The target is a bacterial chorismate mutase.

Target sequence: MLFGIRGATTVVANTQEQILAETKKLLQALFTANGIDIASPEHTLVSIIFTTTPDLNAEFPAKAARLLGLTQVPLLGCVETAVPHGLSLCIRVLIHAYLPEGTKVKHIYLNEAAQLRPDWQA

Starting minibinder sequence: GLSVNEELAYLIARLLRRAAPAAEVTVDRRRDFLLIFLERNGRTAAFNFDLEEDEGDDGGSVARDFRRFLRANPGIVLSDADRAELERFLRRR

Here is the predicted structure of the unmutated complex.
């Protein structure tokens, strides 16, 4: 069954190193949390779409996916809408993947992007 | 034994269990990274920790990631004693 899986993270600076490292961490968390085995991704991963806020232009987040070995998965990078007072230095991802029917999809928000989730307070 | 990064990951997991007793804490170890998942009421937070640090990492990346994790998860509050324990561990290299 086809599912949409969302995630987001932030970097501390607009650098190639930070963009690649934090995108890798986000993808690893998303794949692990949703049981996605990237050793044979072509029959599970349909596509991965990345957005960056306009202040991130030092590297393509999609390169982190290629460095993880996802060279046969369609990847697309976009610039995120520049909403005033929106979260800065932010990388968002949308994964389309085939998962077992009945899967409870886990969306992952790291670093400062956690504010894009409901609050942890009871 | 355990590497410094593995010891740190287990320390963090123990501290998180104390700080968020209503959350389920799961540690998922992979070959070159370790993930700590916190789940409560269908919500998942994650901390990703590299197990195989390259040369030049003197603990600065871990300290940065620790501060970012706590800032990103404001409902998780370490006690002063737990925060001091973690800081002492980070200084040991």
């Amino acid at each position: 069954m086809l599912f949409g899986i969302r995630g987001a993270t932030t970097v501390v600076a607009n650098t190639q190193e930070q963009i690649l490292a934090e995108t890798k961490k986000l993808l690893q968390a998303l794949f692990t949390a949703n049981g996605i085995d990237i050793a044979s991704p072509e029959h599970t991963l349909v596509s991965i779409i990345f957005t960056t806020t306009p202040d991130l232009n030092a590297e393509f987040p999609a390169k982190a996916a290629r460095l993880l070995g996802l060279t046969q998965v369609p990847l697309l990078g976009c610039v995120e809408t520049a909403v005033p007072h929106g979260l800065s230095l932010c990388i968002r991802v949308l994964i389309h993947a085939y998962l077992p029917e009945g899967t409870k999809v886990k969306h992952i928000y790291l670093n400062e992007a956690a504010q894009l989730r409901p609050d942890w307070q009871a | 034994g355990l590497s410094v990064n593995e010891e740190l990951a287990y320390l963090i997991a123990r501290l998180l269990r104390r700080a968020a007793p209503a959350a389920e804490v799961t540690v998922d170890r992979r070959r070159d990274f370790l993930l700590i998942f916190l789940e409560r009421n269908g919500r998942t937070a994650a901390f990703n920790f590299d197990l195989e640090e390259d040369e030049g990492d003197d603990g600065g990346s871990v300290a940065r990631d620790f501060r970012r994790f706590l800032r990103a998860n404001p409902g998780i509050v370490l006690s002063d004693a737990d925060r001091a324990e973690l800081e002492r561990f980070l200084r040991r290299r």

All structures and binding outcomes here are predictions, with no measurements behind them.

## Trial 1: D28→F and F37→V

Q: Binder strand residue D28 rests against target T32, and binder F37 against target T32 and A33. Is the D28→F, F37→V variant predicted to bind worse than its parent, the starting design?

A: No, it is predicted to bind far better and becomes the parent. F28 covers both target helix residues, V37 only grazes A33, and binder A46 replaces T44 against target I108. The ring may suit this patch better from position 28, though the edits are not separated here.

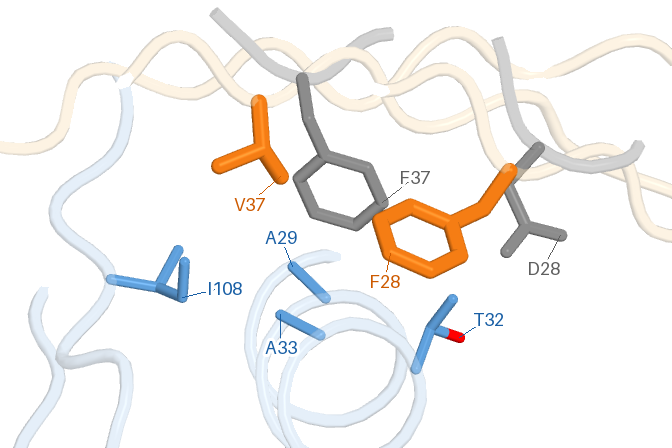
F37→V and D28→F, with old side chains gray, new ones orange and target A29, T32, A33 and I108 blue. In every panel, a dashed line is a polar contact in that particular model; the text counts only contacts that most of the models share.

## Trial 2: R43→S and D65→G

Q: Binder R43, on strand 3, hydrogen-bonds to the backbone of target D119, and binder D65, on helix 2, pairs with target K25. How does predicted binding shift, if at all, with R43→S and D65→G?

A: It shifts upward, and both edits are kept. S43 brushes target R117, P118 and W120, while G65 has no stable partner. Binder E53 takes over the K25 salt bridge, perhaps making the aspartate dispensable, but the contacts do not explain the gain.

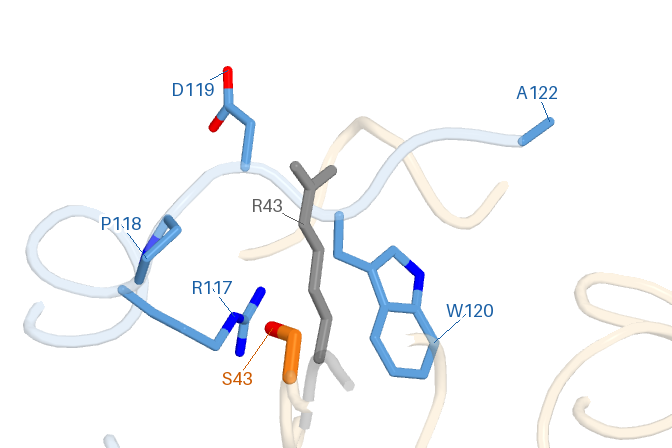
R43→S beside target R117, P118, D119 and W120.

## Trial 3: F47→A

Q: Binder F47, on strand 3, only skims target L110. Does F47→A gain or lose affinity relative to the parent?

A: It gains predicted affinity and is carried forward. A47 also skims L110, while neighbouring binder N48 gains a hydrogen bond to target Q28. Removing the bulky ring may let the strand settle more favorably.

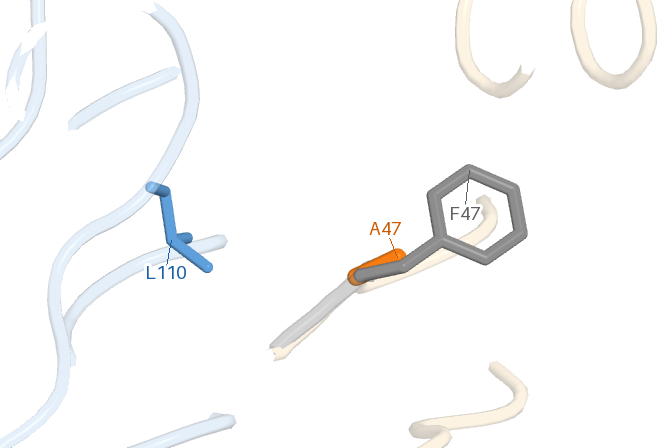
F47→A near target L110.

## Trial 4: F28→D

Q: Binder F28 lies across target T32 and A33. Is the F28→D variant expected to bind worse than the parent?

A: Yes, far worse, so the parent stays. D28 has no lasting contact, the binder shifts, and its A23, L38 and R40 all leave target W120. This lone edit suggests that the ring anchors the binder on a patch poorly suited to a small, charged side chain.

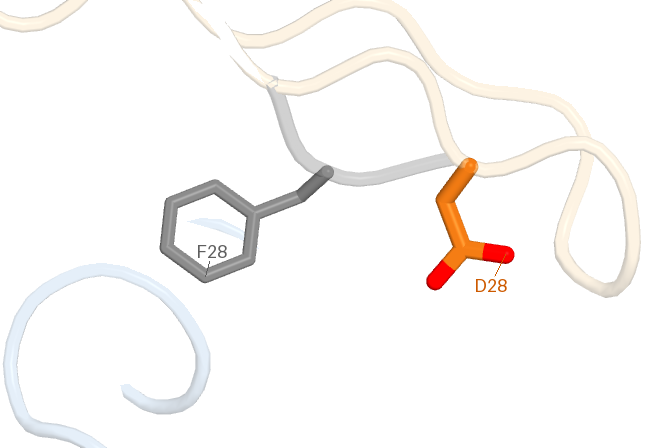
F28→D, with the old binder laid onto the new pose and no target residue close enough to draw.

## Trial 5: N73→S and I76→V

Q: In a binder loop, N73 hydrogen-bonds to target R117 and I76 leans on target W120. What happens to binding with N73→S and I76→V?

A: Predicted binding falls sharply, and neither edit is kept. V76 still reaches W120, but S73 loses the hydrogen bond. Serine is probably too short, although the smaller valine may also contribute.

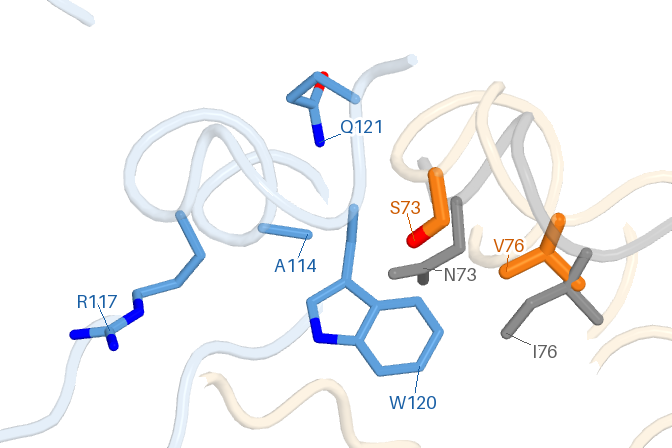
N73→S and I76→V near target A114, R117, W120 and Q121.

## Trial 6: A23→V and F33→L

Q: Binder loop residue A23 touches target W120, and binder F33, on strand 2, touches target Q28. Is affinity gained or lost with A23→V and F33→L?

A: Much predicted affinity is lost, and the parent stands. Both new residues keep their partners, but binder N48 loses its packing against target K25 and its bond to Q28, and binder R40 leaves target A122. Either change of shape may unsettle nearby contacts.

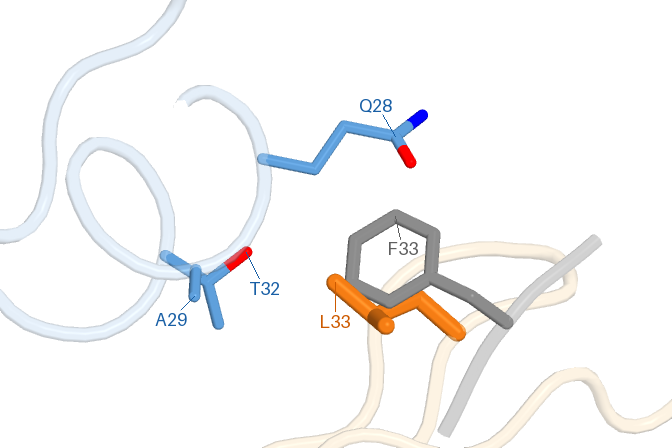
F33→L beside target Q28, A29 and T32.

## Trial 7: T44→H and D50→Y

Q: On binder strand 3, T44 makes a backbone hydrogen bond to target R117, and D50 grazes target K25. Is the T44→H, D50→Y variant worse than the parent?

A: Yes, it is predicted to bind worse and is set aside. H44 keeps the backbone bond and meets target K106, while Y50 lies against K25 and hydrogen-bonds to target Q28. However, binder E39 loses its salt bridge to K106, possibly displaced by the histidine.

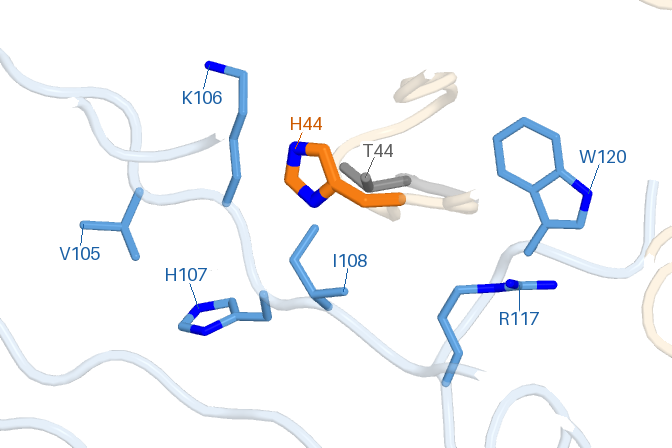
T44→H among target K106, H107, I108 and R117.

## Trial 8: D32→R and A72→M

Q: Binder loop residue D32 brushes target K24 and Q28, while binder A72, on helix 2, brushes target N111, E112 and A114. How does binding respond to D32→R and A72→M?

A: Modelled binding drops steeply, so both edits are discarded. R32 finds no steady partner, and M72 presses against target E112, A114 and Q115. Hydrogen bonds from binder N48 to target Q28 and binder R68 to target T10 are lost. Methionine's bulk, or a positive charge near target K24, could be responsible.

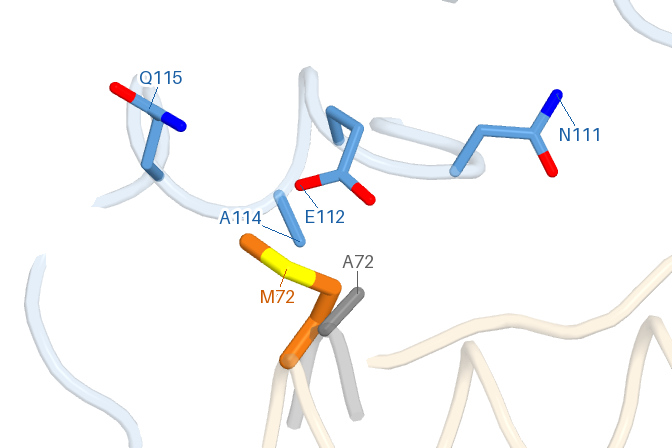
A72→M beside target N111, E112, A114 and Q115.

## Trial 9: L38→E and R68→E

Q: Binder L38, on strand 2, sits against target W120. Binder R68, on helix 2, hydrogen-bonds to target T10, touches N111 and pairs with E112. Do L38→E and R68→E raise or lower affinity?

A: They lower predicted affinity greatly and are not kept. Neither glutamate holds a target contact. Both plausibly hurt, since one removes a hydrophobic partner for the tryptophan and the other reverses the charge facing E112.

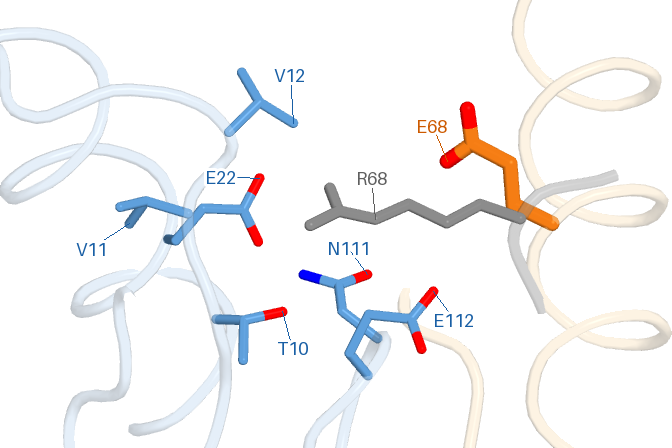
R68→E near target T10, N111 and E112.

## Trial 10: L35→M and R40→Q

Q: On binder strand 2, L35 contacts target A29 and T32, while R40 lies against target W120 and A122 and hydrogen-bonds to the Q121 and A122 backbone. Is the L35→M, R40→Q variant worse than the parent?

A: Yes, its computed binding is far weaker, and the parent remains. M35 keeps its partners and adds target A33, but Q40 disengages. Losing arginine's reach and hydrogen-bond donors seems the likelier cause, though neither edit is tested alone.

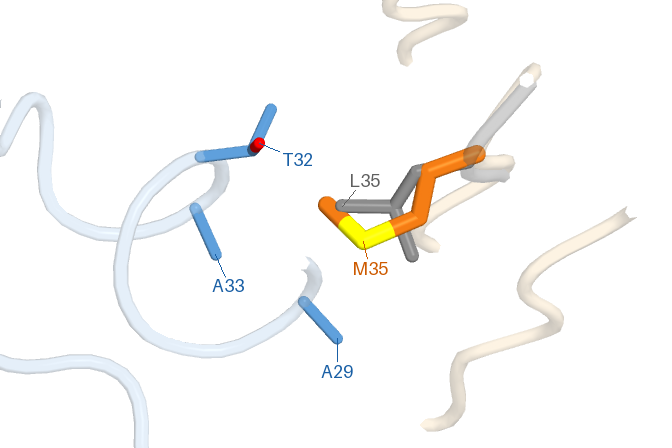
L35→M beside target A29, T32 and A33.

## Trial 11: F28→Q and T44→P

Q: Binder F28 covers target T32 and A33, and binder T44 has a backbone bond to target R117. How does binding shift, if at all, with F28→Q and T44→P?

A: Predicted binding shifts far downward, so both edits are dropped. Q28 reaches only T32. P44 keeps the backbone bond, but binder S43 loses its bond to target P118, and binder R40 loses contacts with target Q121 and A122. The missing ring, a strand distorted by proline, or both may be to blame.

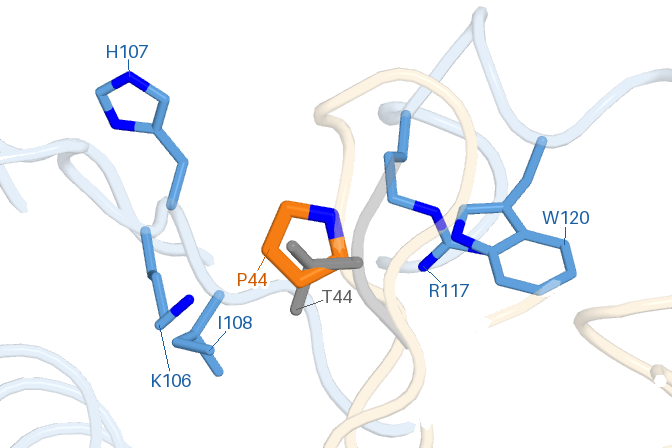
T44→P near target K106, I108, R117 and W120.

## Trial 12: L35→I and E39→D

Q: On binder strand 2, L35 meets target A29 and T32, and E39 forms a salt bridge with target K106. Does the L35→I, E39→D variant gain or lose affinity?

A: It loses a great deal of predicted affinity and is rejected. Both residues keep their contacts. Elsewhere, binder S43 and T44 gain hydrogen bonds, while binder R40 and R68 lose bonds to target Q121 and T10, respectively. Altered branching or a shorter acid may nudge the sheet, but the contacts hardly explain so large a loss.

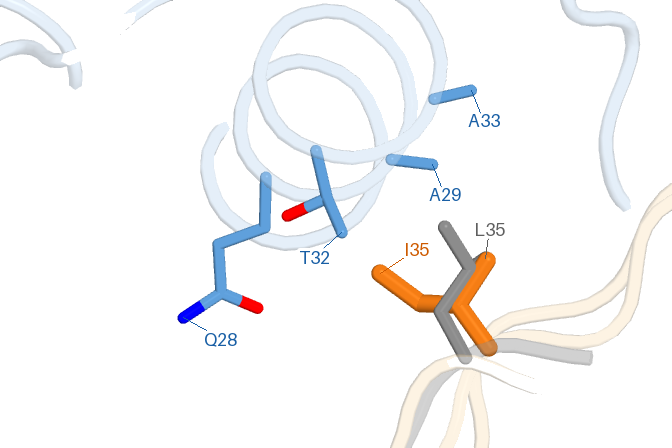
L35→I beside target Q28, A29, T32 and A33.

## Trial 13: N73→Y

Q: Binder loop residue N73 hydrogen-bonds to target R117. Is the N73→Y variant predicted to bind worse than the parent?

A: Yes, far worse, and asparagine stays. Y73 trades R117 for a bond to the target Y109 backbone and packing against target A114 and W120. Binder A23 leaves W120, and binder R40 loses contacts with target Q121 and A122. The large ring probably disturbs the fit around the target's tail.

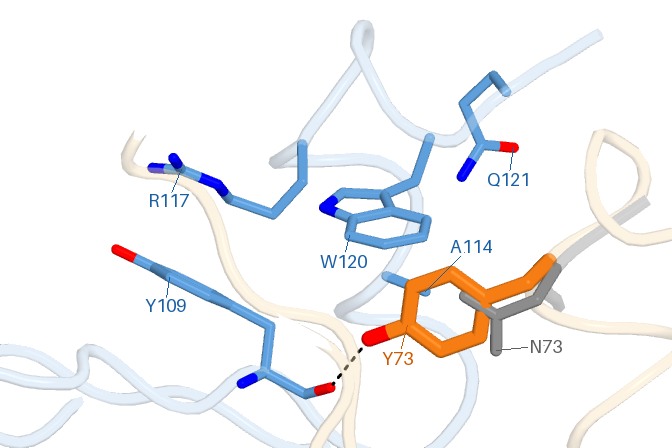
N73→Y among target Y109, A114, R117 and W120.

## Trial 14: G42→D

Q: Binder loop residue G42 lightly touches target K104. Does G42→D move binding either way?

A: Predicted binding hardly moves, and the parent is retained. D42 forms a salt bridge with K104, but such pairs between loops may add little when water competes for the charges.

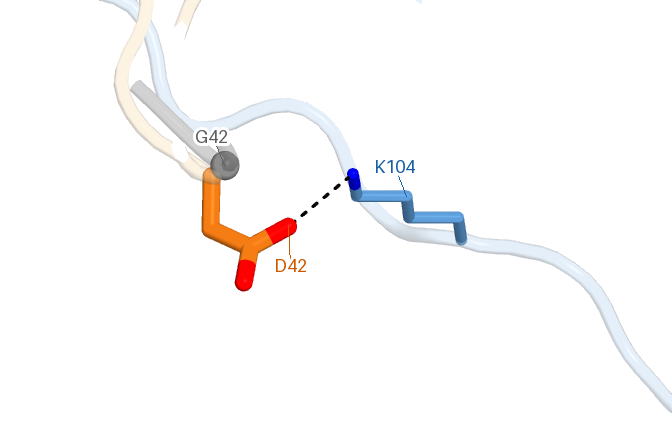
G42→D beside target K104.

## Trial 15: A72→G

Q: Binder helix residue A72 skims target N111, E112 and A114. Does A72→G gain or lose affinity?

A: Neither; predicted affinity is roughly conserved, and the parent stays. G72 still skims N111 and A114, suggesting that the alanine's methyl group contributes little.

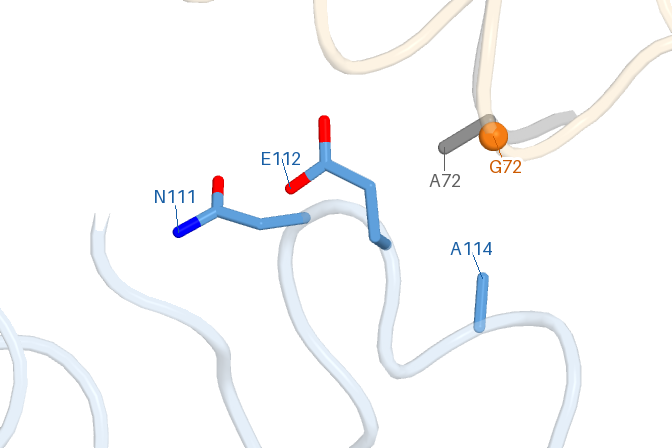
A72→G near target N111, E112 and A114.

## Trial 16: F28→H and G42→Q

Q: Binder F28 rests on target T32 and A33, and binder G42 grazes target K104. Is the F28→H, G42→Q variant worse than the parent?

A: No, its predicted binding is about equivalent, and the parent is kept. H28 holds T32 without A33, and Q42 still only grazes K104. Another flat ring can apparently stand in for phenylalanine.

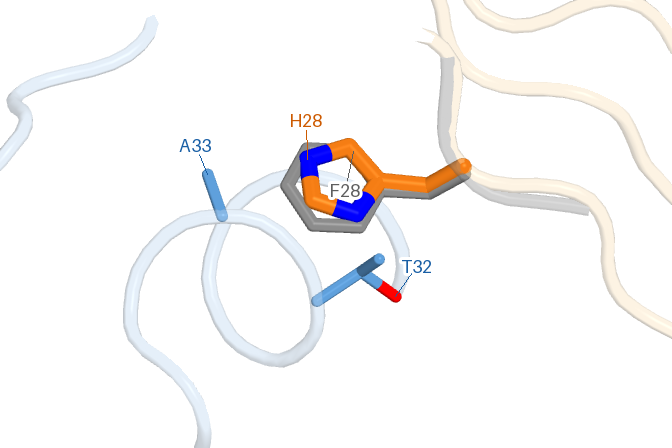
F28→H beside target T32 and A33.

## What the predictions favor

The best design comes from trial 3. It carries D28→F, F37→V, R43→S, F47→A and D65→G, and is predicted to bind far better than the start, with a confidently modelled interface.

Final sequence: GLSVNEELAYLIARLLRRAAPAAEVTVFRRRDFLLIVLERNGSTAAANFDLEEDEGDDGGSVARGFRRFLRANPGIVLSDADRAELERFLRRR

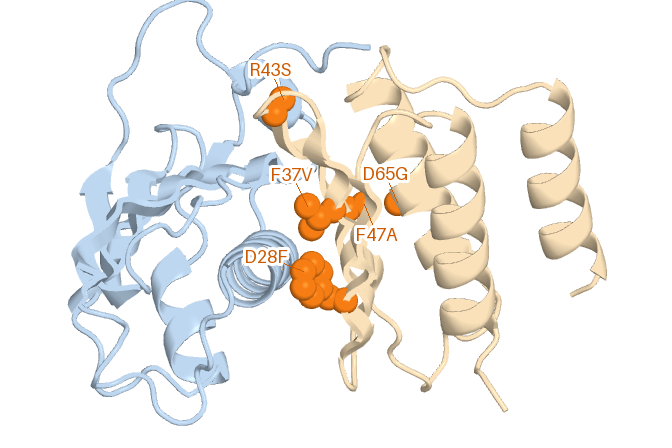
The final complex, with the target pale blue, the binder pale orange and side chains that differ from the start as orange spheres.

Along the target helix bearing Q28, A29, T32 and A33, the predictions favor a ring at binder position 28, alongside hydrophobic F33 and L35 and hydrogen-bonding N48. Around target W120, they favor nonpolar binder A23, L38, A45 and I76, with the long R40 reaching the tail's backbone.

The favored polar partners are binder E39 for target K106, binder R68 for target T10 and E112, and binder N73 and the T44 backbone for target R117. Small side chains suit binder position 47 and, on the evidence of paired edits, 37, 43 and 65.

The predictions most clearly disfavor aspartate at binder position 28 and tyrosine at 73. Paired edits also caution against acids at 38 and 68, shortening 39, 40 or 73, proline at 44 and bulk at 72. Added contacts tend not to help when established ones are lost in exchange.